The target was the acyl-CoA thioester hydrolase YbgC from Flavobacteriales.

Target sequence: MKVVYYGNYPEFYEIGRVELMRERGFPYAELEAMGIQMPIIEMHTKYIGSALYDELIEIETTVHERDKGVRIRFDYNIYNEAEKIINQGYTILCCIDAETRRPVRIPERIWTSLGL

Starting minibinder sequence: MVLMSARRGDYRYELIETPSGRVYIRVVRVDGRPDRRGSSTPRPTVRIIPVGKKRRLIEYLERLR

Predicted starting complex, target first:
């Protein structure tokens, strides 16, 4: 198959948001040390074009506050090697206490580091 | 883990390998300017070959040095 399987795009989204958070001081290990998990509760993917499976693609990620700090939204734009948009999507994540599994607000430290 | 890096203009390119063996390139603007797509918040972008080969990404960075 010459083109990227459409089911692979959520992994590309994950890489994008992981690197955004790492740049802002919150790699996965730091979130774990804070005793929280941030599962996805909503994902939307729009398939605009295709990528060849050996093609270099670029993932651009932005982050936004939602629901007065209860949720966080990441938006993704994916471009092919010719710089054409081929995919757009978003994920909305919540925050849970890893031990109790109960919902909690996203810690203020995270918003401060993101400039939100 | 950053395996190698290169800088070209206002960007730093870092080859990342995760503990699971996934490889990709992180691109970071070093001057804090908004990106060309209108976002005012500096952020890294990621470049990946979807069925990616580490050697192909290494070659990409070497051409930038």
């Amino acid at each position: 198959m010459k083109v990227v399987y459409y089911g692979n795009y959520p992994e590309f989204y994950e890489i994008g948001r992981v690197e955004l958070m790492r740049e802002r001081g919150f790699p996965y290990a730091e979130l774990e040390a804070m005793g929280i998990q941030m599962p996805i509760i909503e994902m939307h993917t729009k398939y605009i074009g295709s990528a060849l499976y050996d093609e270099l693609i670029e993932i651009e990620t932005t982050v936004h506050e939602r629901d007065k700090g209860v949720r966080i939204r990441f938006d993704y734009n994916i471009y092919n090697e010719a710089e054409k948009i081929i995919n757009q999507g978003y994920t909305i994540l919540c925050c849970i206490d890893a031990e109790t599994r109960r919902p909690v607000r996203i810690p203020e430290r995270i918003w401060t580091s993101l400039g939100l | 883990m950053v395996l190698m890096s290169a800088r070209r203009g206002d960007y730093r390119y870092e080859l990342i390998e995760t503990p699971s063996g996934r490889v990709y390139i992180r691109v970071v603007r070093v001057d804090g300017r908004p990106d060309r797509r209108g976002s005012s918040t500096p952020r890294p972008t990621v470049r990946i070959i979807p069925v990616g080969k580490k050697r192909r990404l290494i070659e990409y960075l070497e051409r930038l040095r």

All structures and effects on binding described here were predicted by computation, and none was measured in a laboratory.

Step 1 applied R43->K/P44->M to the starting binder, the initial baseline, and on this prediction binding was about the same. Both positions lay in the binder's fourth strand. K43 kept the arginine's salt bridge to target E60 but not its hydrogen bond to the backbone of target T61. M44 touched target E19, L20 and E23, as the proline had, and added a backbone hydrogen bond with T61. Nearby contacts were both gained and lost, and the edits were not kept.

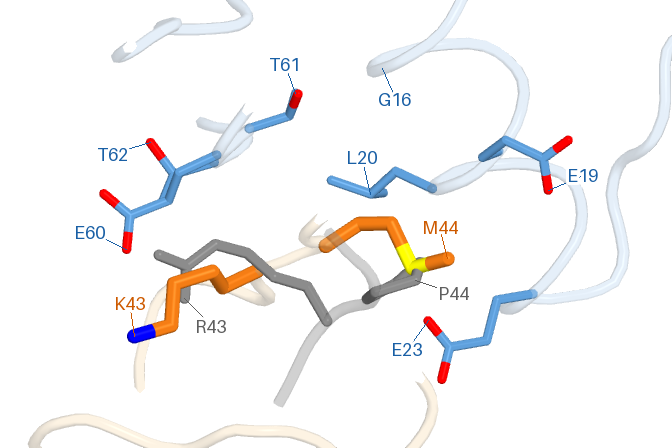
Binder edits R43->K/P44->M beside target E19, L20, E23, E60, T61 and T62, with old side chains in gray, new ones in orange and target residues in blue. The close-ups each come from a single predicted structure, whose polar contacts are dashed; the description keeps to bonds found in a majority of the models.

In step 2, the R22->E/R36->H form of the binder was predicted to grip the target less tightly than the baseline. Binder R22, in the third strand, had formed a salt bridge with target E11 and rested against I15, whereas binder loop residue R36 had no stable contact. The variant could not be placed reliably and was dropped. Repulsion between the new glutamate and target E11 was a plausible cause, although this step did not separate the edits.

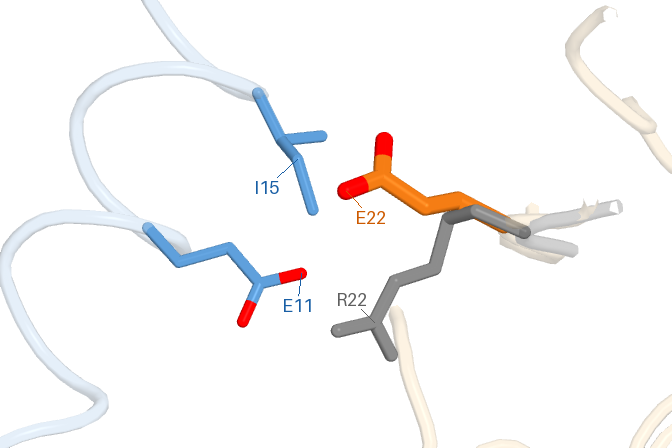
Binder edit R22->E with target E11 and I15.

Step 3 tested P44->M alone, and its predicted standing roughly matched that of the baseline. Methionine has the backbone NH that proline lacks, and it again hydrogen-bonded to target T61 while lying against E19, L20 and E23. Binder P42 gained a backbone bond with target V63, but binder T45 lost its hydrogen bond to target E58 and binder V46 its packing on target I59. These changes may have offset one another. The baseline stayed as it was.

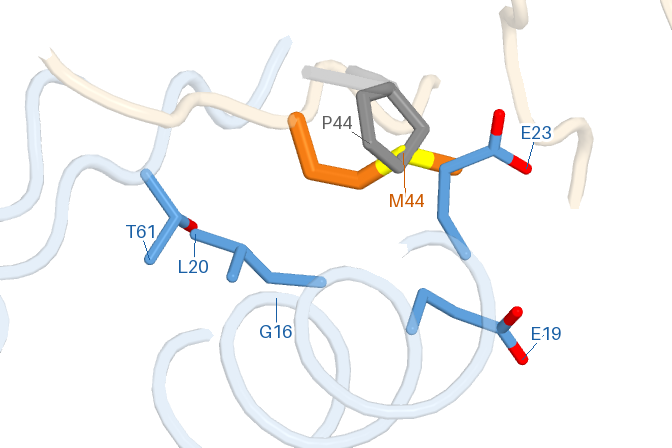
Binder edit P44->M with target G16, E19, L20, E23 and T61.

The I49->G/Y60->F variant was built from the baseline in step 4 and was modelled as the weaker binder. Binder I49, in the loop after the fourth strand, had lain against target D54, E55 and L56, while binder Y60, in the helix, had no consistent partner. Glycine would remove that packing and loosen the loop, but with an uncertain pose and a second edit, this remained an inference. Neither edit was retained.

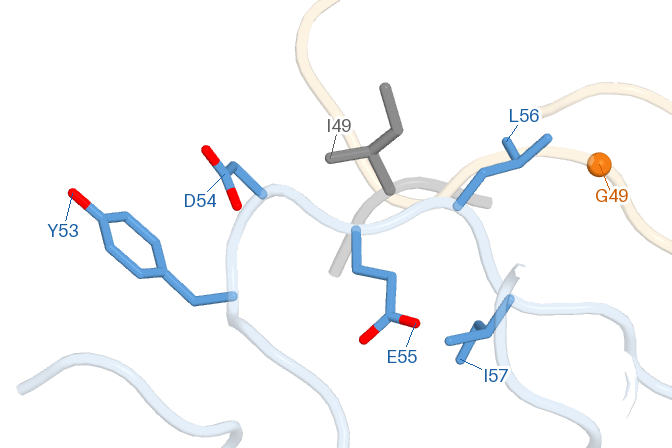
Binder edit I49->G, overlaid on the baseline pose, with target Y53 through I57.

When R43->K was introduced alone in step 5, the predicted complex was essentially no different in strength. The lysine leaned on target E60 and T62 without the arginine's salt bridge to E60 or hydrogen bond to the T61 backbone. Those polar contacts therefore seemed to contribute little here. The starting design remained the baseline.

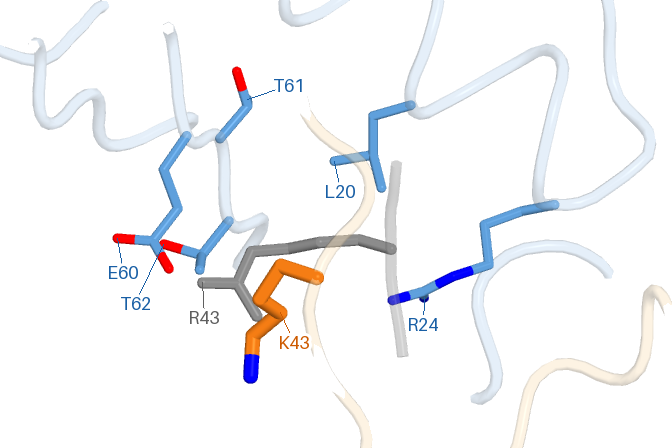
Binder edit R43->K with target L20, R24, E60, T61 and T62.

With R22->Y/R56->L installed in step 6, the design was expected to be an inferior binder. Tyrosine could not replace the salt bridge from binder R22 to target E11, and a leucine side chain could not supply a hydrogen bond like that from binder helix residue R56 to the backbone of target D54. Losing positive charge against this acidic surface may have been costly, but no dependable pose emerged to show it. The pair was discarded.

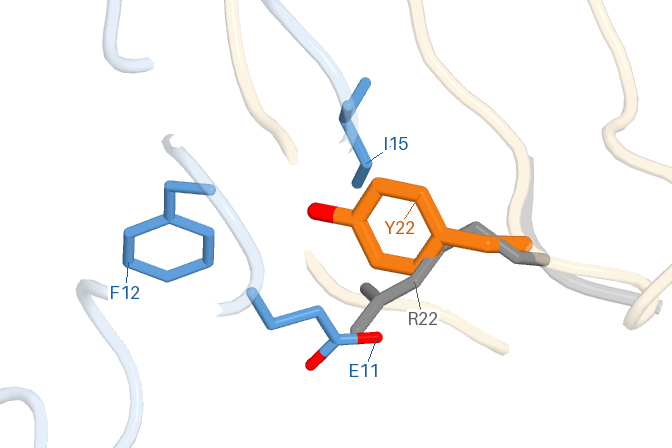
Binder edit R22->Y, overlaid on the baseline pose, with target E11, F12 and I15.

Step 7 made R36->E/I48->L, which on this prediction left binding about the same. Binder position 36 had no stable target contact with either charge. In the fourth strand, L48 preserved the isoleucine's backbone bond and packing with target I57 and also reached target F12 and I59, while binder I49 lost touch with target E55. The hydrophobic patch appeared to accept either aliphatic side chain. The edits were not carried forward.

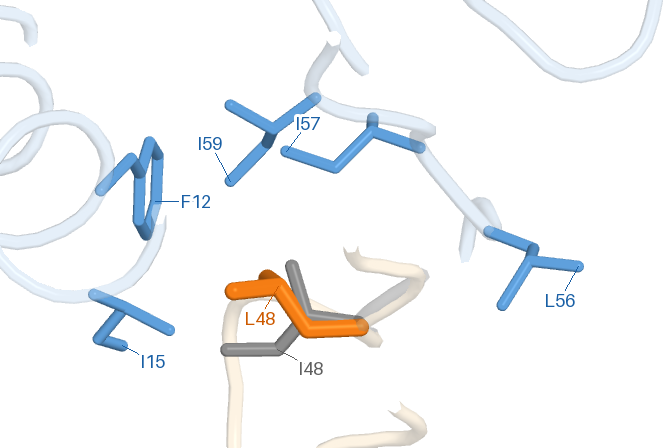
Binder edit I48->L with target F12, I15, L56, I57 and I59.

In step 8, the Y24->F/D35->L form was computed to hold the target less tightly. Binder Y24, in the third strand, had packed against target I15 and E19 and hydrogen-bonded to E19, and binder loop residue D35 had made no lasting contact. The edits removed a hydroxyl and exchanged a charged loop residue for a hydrophobic one. Without a reliable pose, the loss could not be assigned to either, and the baseline stood.

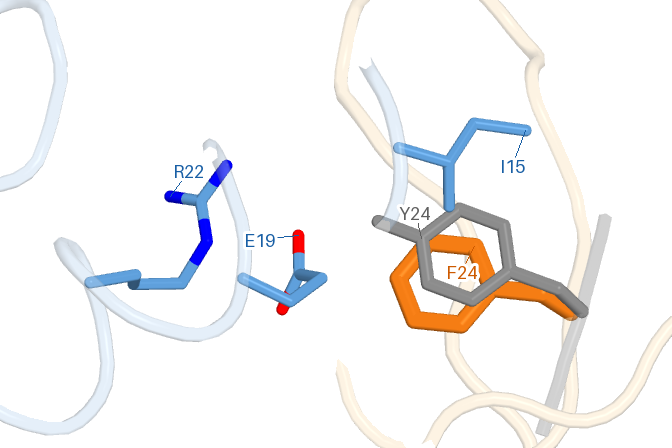
Binder edit Y24->F with target I15, E19 and R22.

Step 9 tested R22->E alone, and in predicted binding it underperformed the baseline. As in step 2, the binder found no well-defined position, so this charge reversal was sufficient to do harm. The likely reason was that a carboxylate now faced target E11, where the arginine had supplied a complementary charge and covered target I15. The edit was rejected.

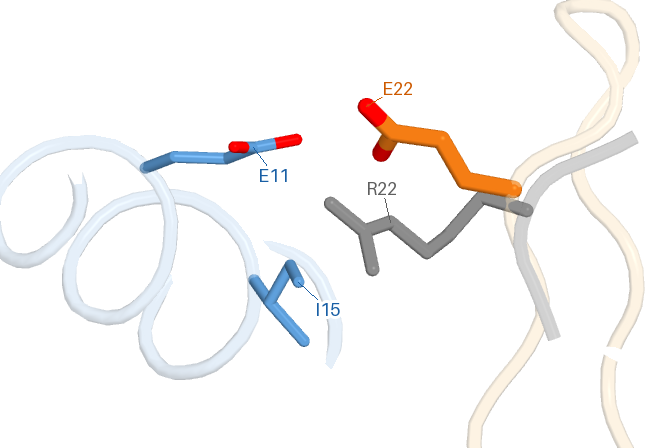
Binder edit R22->E beside target E11 and I15.

The Y24->R/V51->L variant, built from the baseline in step 10, was predicted to be a far weaker binder. It removed the aromatic ring that had rested on target I15 and E19 and enlarged the binder loop residue that had touched target Y53. Arginine might in principle have paired with target E19, but no trustworthy pose was obtained. Either edit could have been responsible, and both were dropped.

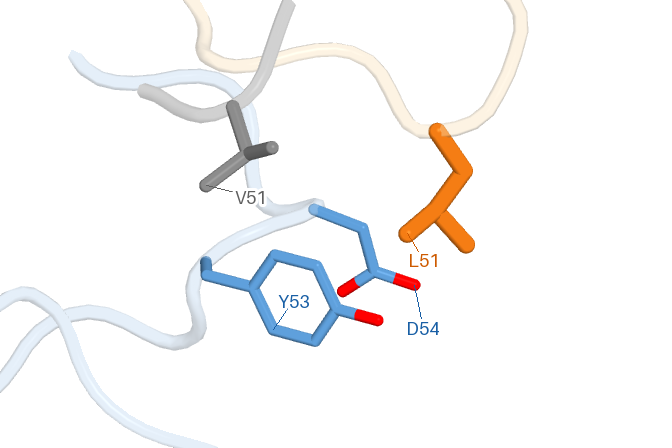
Binder edit V51->L, overlaid on the baseline pose, with target Y53 and D54.

When R43->K/V51->S was introduced in step 11, the modelled complex was tighter. Binder V51 had only packed against target Y53. S51 kept that contact and added hydrogen bonds to the Y53 backbone, from both its own backbone and its side chain, and to target D54. Binder K43 merely grazed target R24, T61 and T62. Because R43->K alone had been neutral, the gain probably came from a small polar residue suiting this target loop, although the serine was not tested alone. The variant became the baseline.

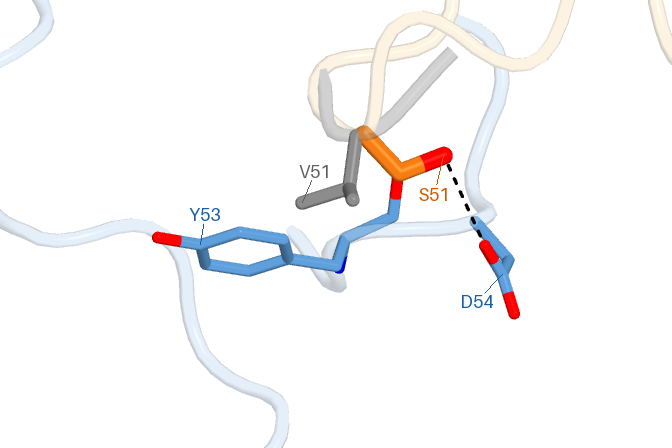
Binder edit V51->S with target Y53 and D54.

With P44->M installed on this baseline in step 12, the design was predicted to be a far superior binder. Here binder P44 had packed only against target E23, whereas M44 reached E19, L20 and E23 and formed the backbone bond with target T61. Binder P34 also gained contact with target R24, and binder T41 with target T62 and H64. The same edit had been neutral in steps 1 and 3, where the binder lacked S51 and the proline it replaced already touched E19 and L20, so methionine may have had more to add in this setting. It was carried forward.

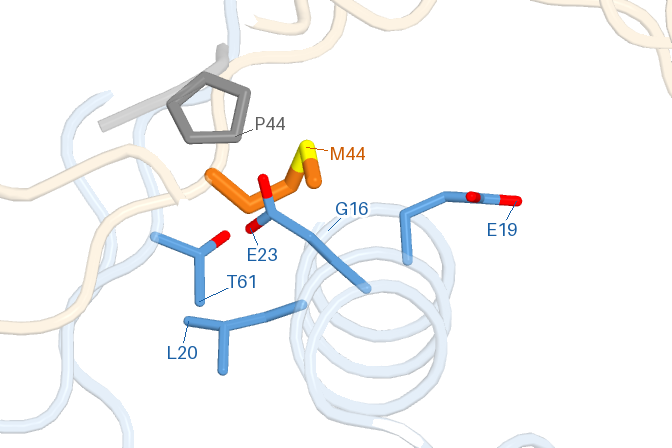
Binder edit P44->M beside target G16, E19, L20, E23 and T61.

Step 13 made M44->E/Y60->F, which on this prediction weakened binding greatly. E44 kept the backbone bond with target T61 and formed a salt bridge with target R24, but it lost the packing on E19 and brought its charge close to target E23. Binder Y60 had by now come to rest on target L56, a contact that F60 did not maintain. An acid among acids was a plausible liability, though the helix edit may have contributed. Neither was kept.

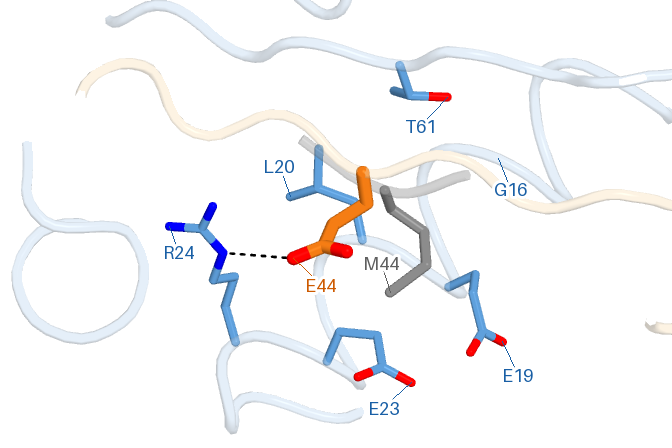
Binder edit M44->E with target G16, E19, L20, E23, R24 and T61.

In step 14, the Y24->F/T41->A form was predicted to grip the target more tightly. F24 still lay against target I15 and E19 without the tyrosine's hydrogen bond, which was thus dispensable in this design. Binder loop residue T41 had packed against target T62, V63 and H64, which A41 only brushed. Binder R36 gained a hydrogen bond to the backbone of target G115, and binder P42 shifted from target L114 to L116. The contacts at the edited sites did not explain the gain, and neither edit could be credited alone. Both entered the baseline.

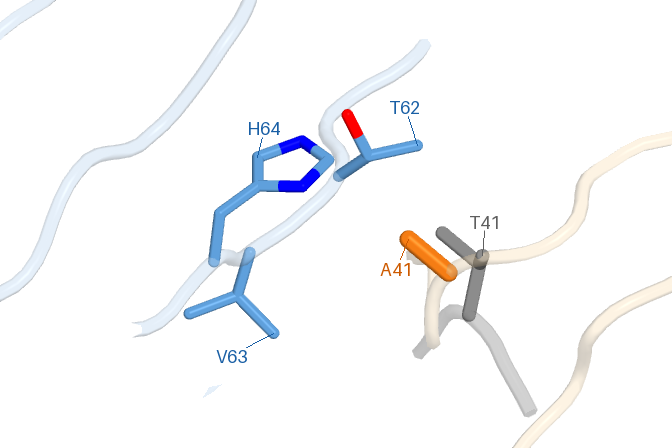
Binder edit T41->A with target T62, V63 and H64.

Step 15 tested the set I48->Y/I49->K, and its predicted standing fell far below the baseline. Y48 kept the contacts with target I57 and added F12 and I15, while K49 kept the packing on target D54 and L56 and added a salt bridge to D54. Elsewhere, binder G32 and R36 lost their hydrogen bonds to target R24 and G115, and binder K53 no longer packed against D54. The bulkier ring or the new charge may have shifted the binder despite the local gains. The pair was discarded.

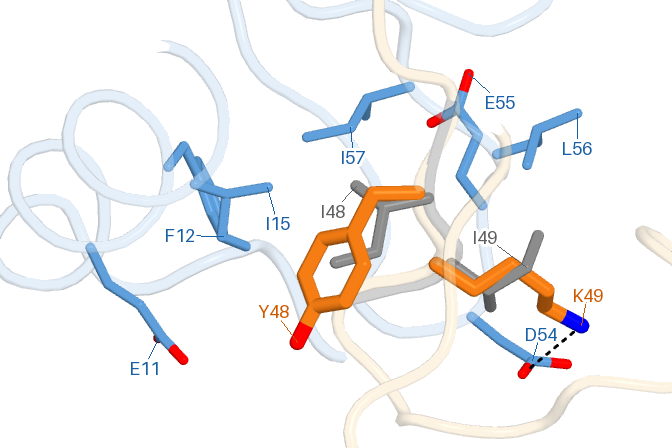
Binder edits I48->Y/I49->K with target E11, F12, I15 and D54 through I57.

The M44->I/K53->H variant was built from the baseline in step 16 and was computed to be much the weaker binder. I44 contacted the same target residues as methionine. Binder loop residue K53 had formed a salt bridge with target D54, which the mostly neutral histidine scarcely reached, and binder G32, P34 and R36 also lost contacts. The missing charge pair offered one explanation, but a poorer fit of the branched isoleucine could not be excluded. The baseline was unchanged.

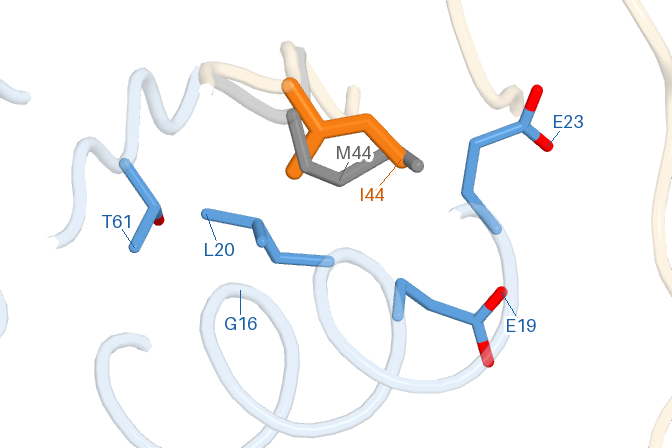
Binder edit M44->I with target G16, E19, L20, E23 and T61.

When R22->K/R33->N was introduced in step 17, the predicted complex was far weaker. Although still positive, K22 made only glancing contact with target E11, losing the arginine's salt bridge and its packing on target I15. Binder loop residue R33 had lightly touched target R24, and N33 had no stable partner. This suggested that position 22 needed arginine's reach as well as its charge, with the caveat that the loop edit came with it. Both edits were rejected.

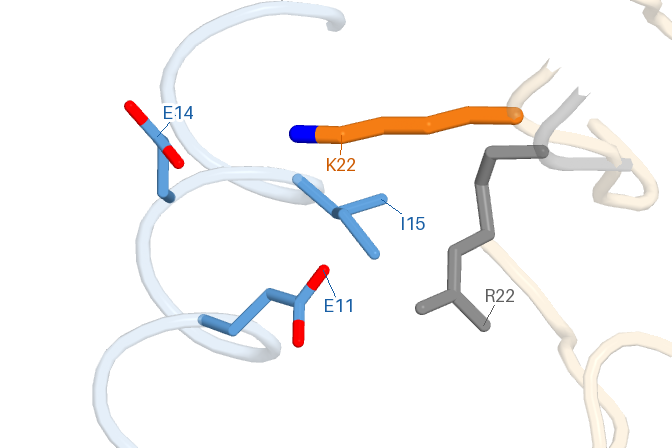
Binder edit R22->K with target E11, E14 and I15.

With T18->D installed in step 18, the design was expected to be a markedly inferior binder. Neither side chain at this site in the binder's second strand made lasting contact with the target, so direct contacts did not explain the result. Binder G32 and R36 again lost their hydrogen bonds to the target. Aspartate favors strands less than threonine does and adds negative charge near an acidic partner, either of which might have acted indirectly. The edit was not retained.

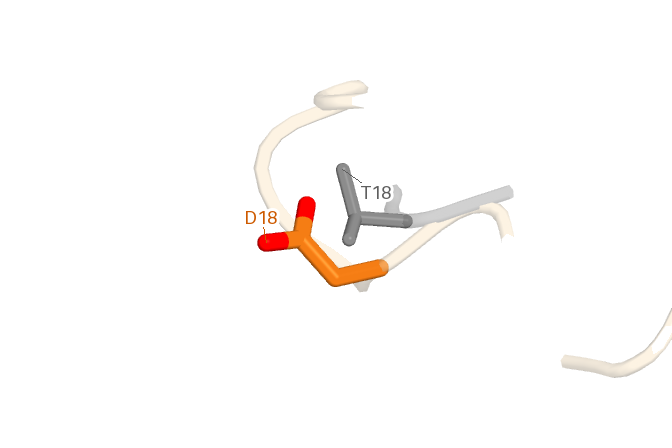
Binder edit T18->D, with no target residue near enough to be drawn.

Step 19 made M44->S/R56->M, which on this prediction left binding far weaker. S44 kept the backbone bond with target T61 and hydrogen-bonded to target E23, but its packing shrank to L20 alone. M56 only skimmed target D54, where the arginine had bonded to the D54 backbone and formed a salt bridge with target E81. Binder R22 and F24 also lost packing on target I15 and E19, respectively. Both edits removed plausible sources of binding, and neither was kept.

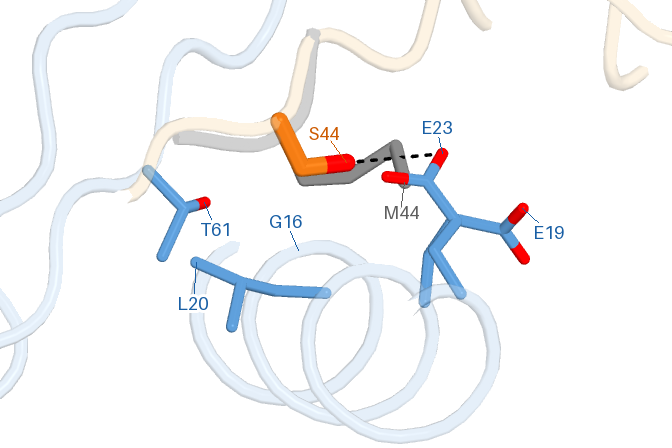
Binder edit M44->S with target G16, E19, L20, E23 and T61.

The best design overall was that of step 14, carrying Y24->F/T41->A/R43->K/P44->M/V51->S. It was predicted to bind far better than the starting design, and its interface was modelled with confidence.

Final binder sequence: MVLMSARRGDYRYELIETPSGRVFIRVVRVDGRPDRRGSSAPKMTVRIIPSGKKRRLIEYLERLR

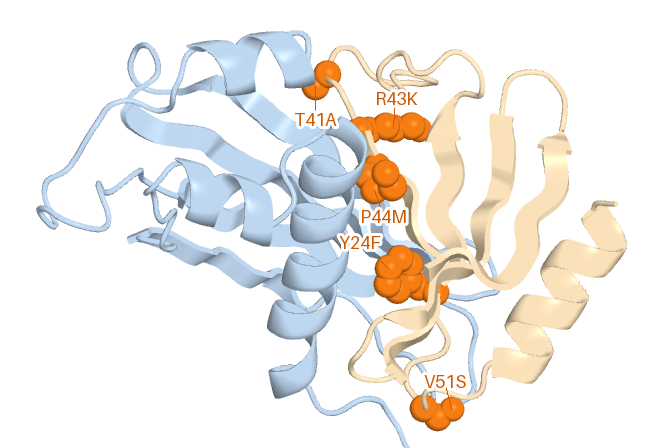
The whole final complex, with the target in pale blue, the binder in pale orange and the side chains that differ from the start as orange spheres.

Taken together, the predictions favored a binder that paired with the target's exposed strand, through backbone bonds from binder positions 42, 44, 46 and 48 to target V63, T61, I59 and I57. At binder position 51 they favored serine, a small hydrogen-bonding partner for target Y53 and D54. Once it was present, they favored a long, nonpolar methionine at 44 against target E19, L20 and E23. Binder position 48 accepted isoleucine or leucine beside target I57, and position 43 accepted arginine or lysine. Against the target helix, the preferred binder residues were arginine at 22, pairing with E11, and an aromatic ring at 24, covering I15 and E19. In the best design, binder R26, R47, K53 and R56 also paired with target E19, E58, D54 and E81, respectively, although their individual contributions were not isolated.

The predictions most clearly disfavored glutamate at binder position 22 and aspartate at 18, each tested alone. Paired edits argued less directly against lysine or tyrosine at 22, arginine at 24, acidic, small or branched residues at 44, tyrosine at 48, glycine or lysine at 49, leucine at 51, and removal of the positive charge at 53 or 56.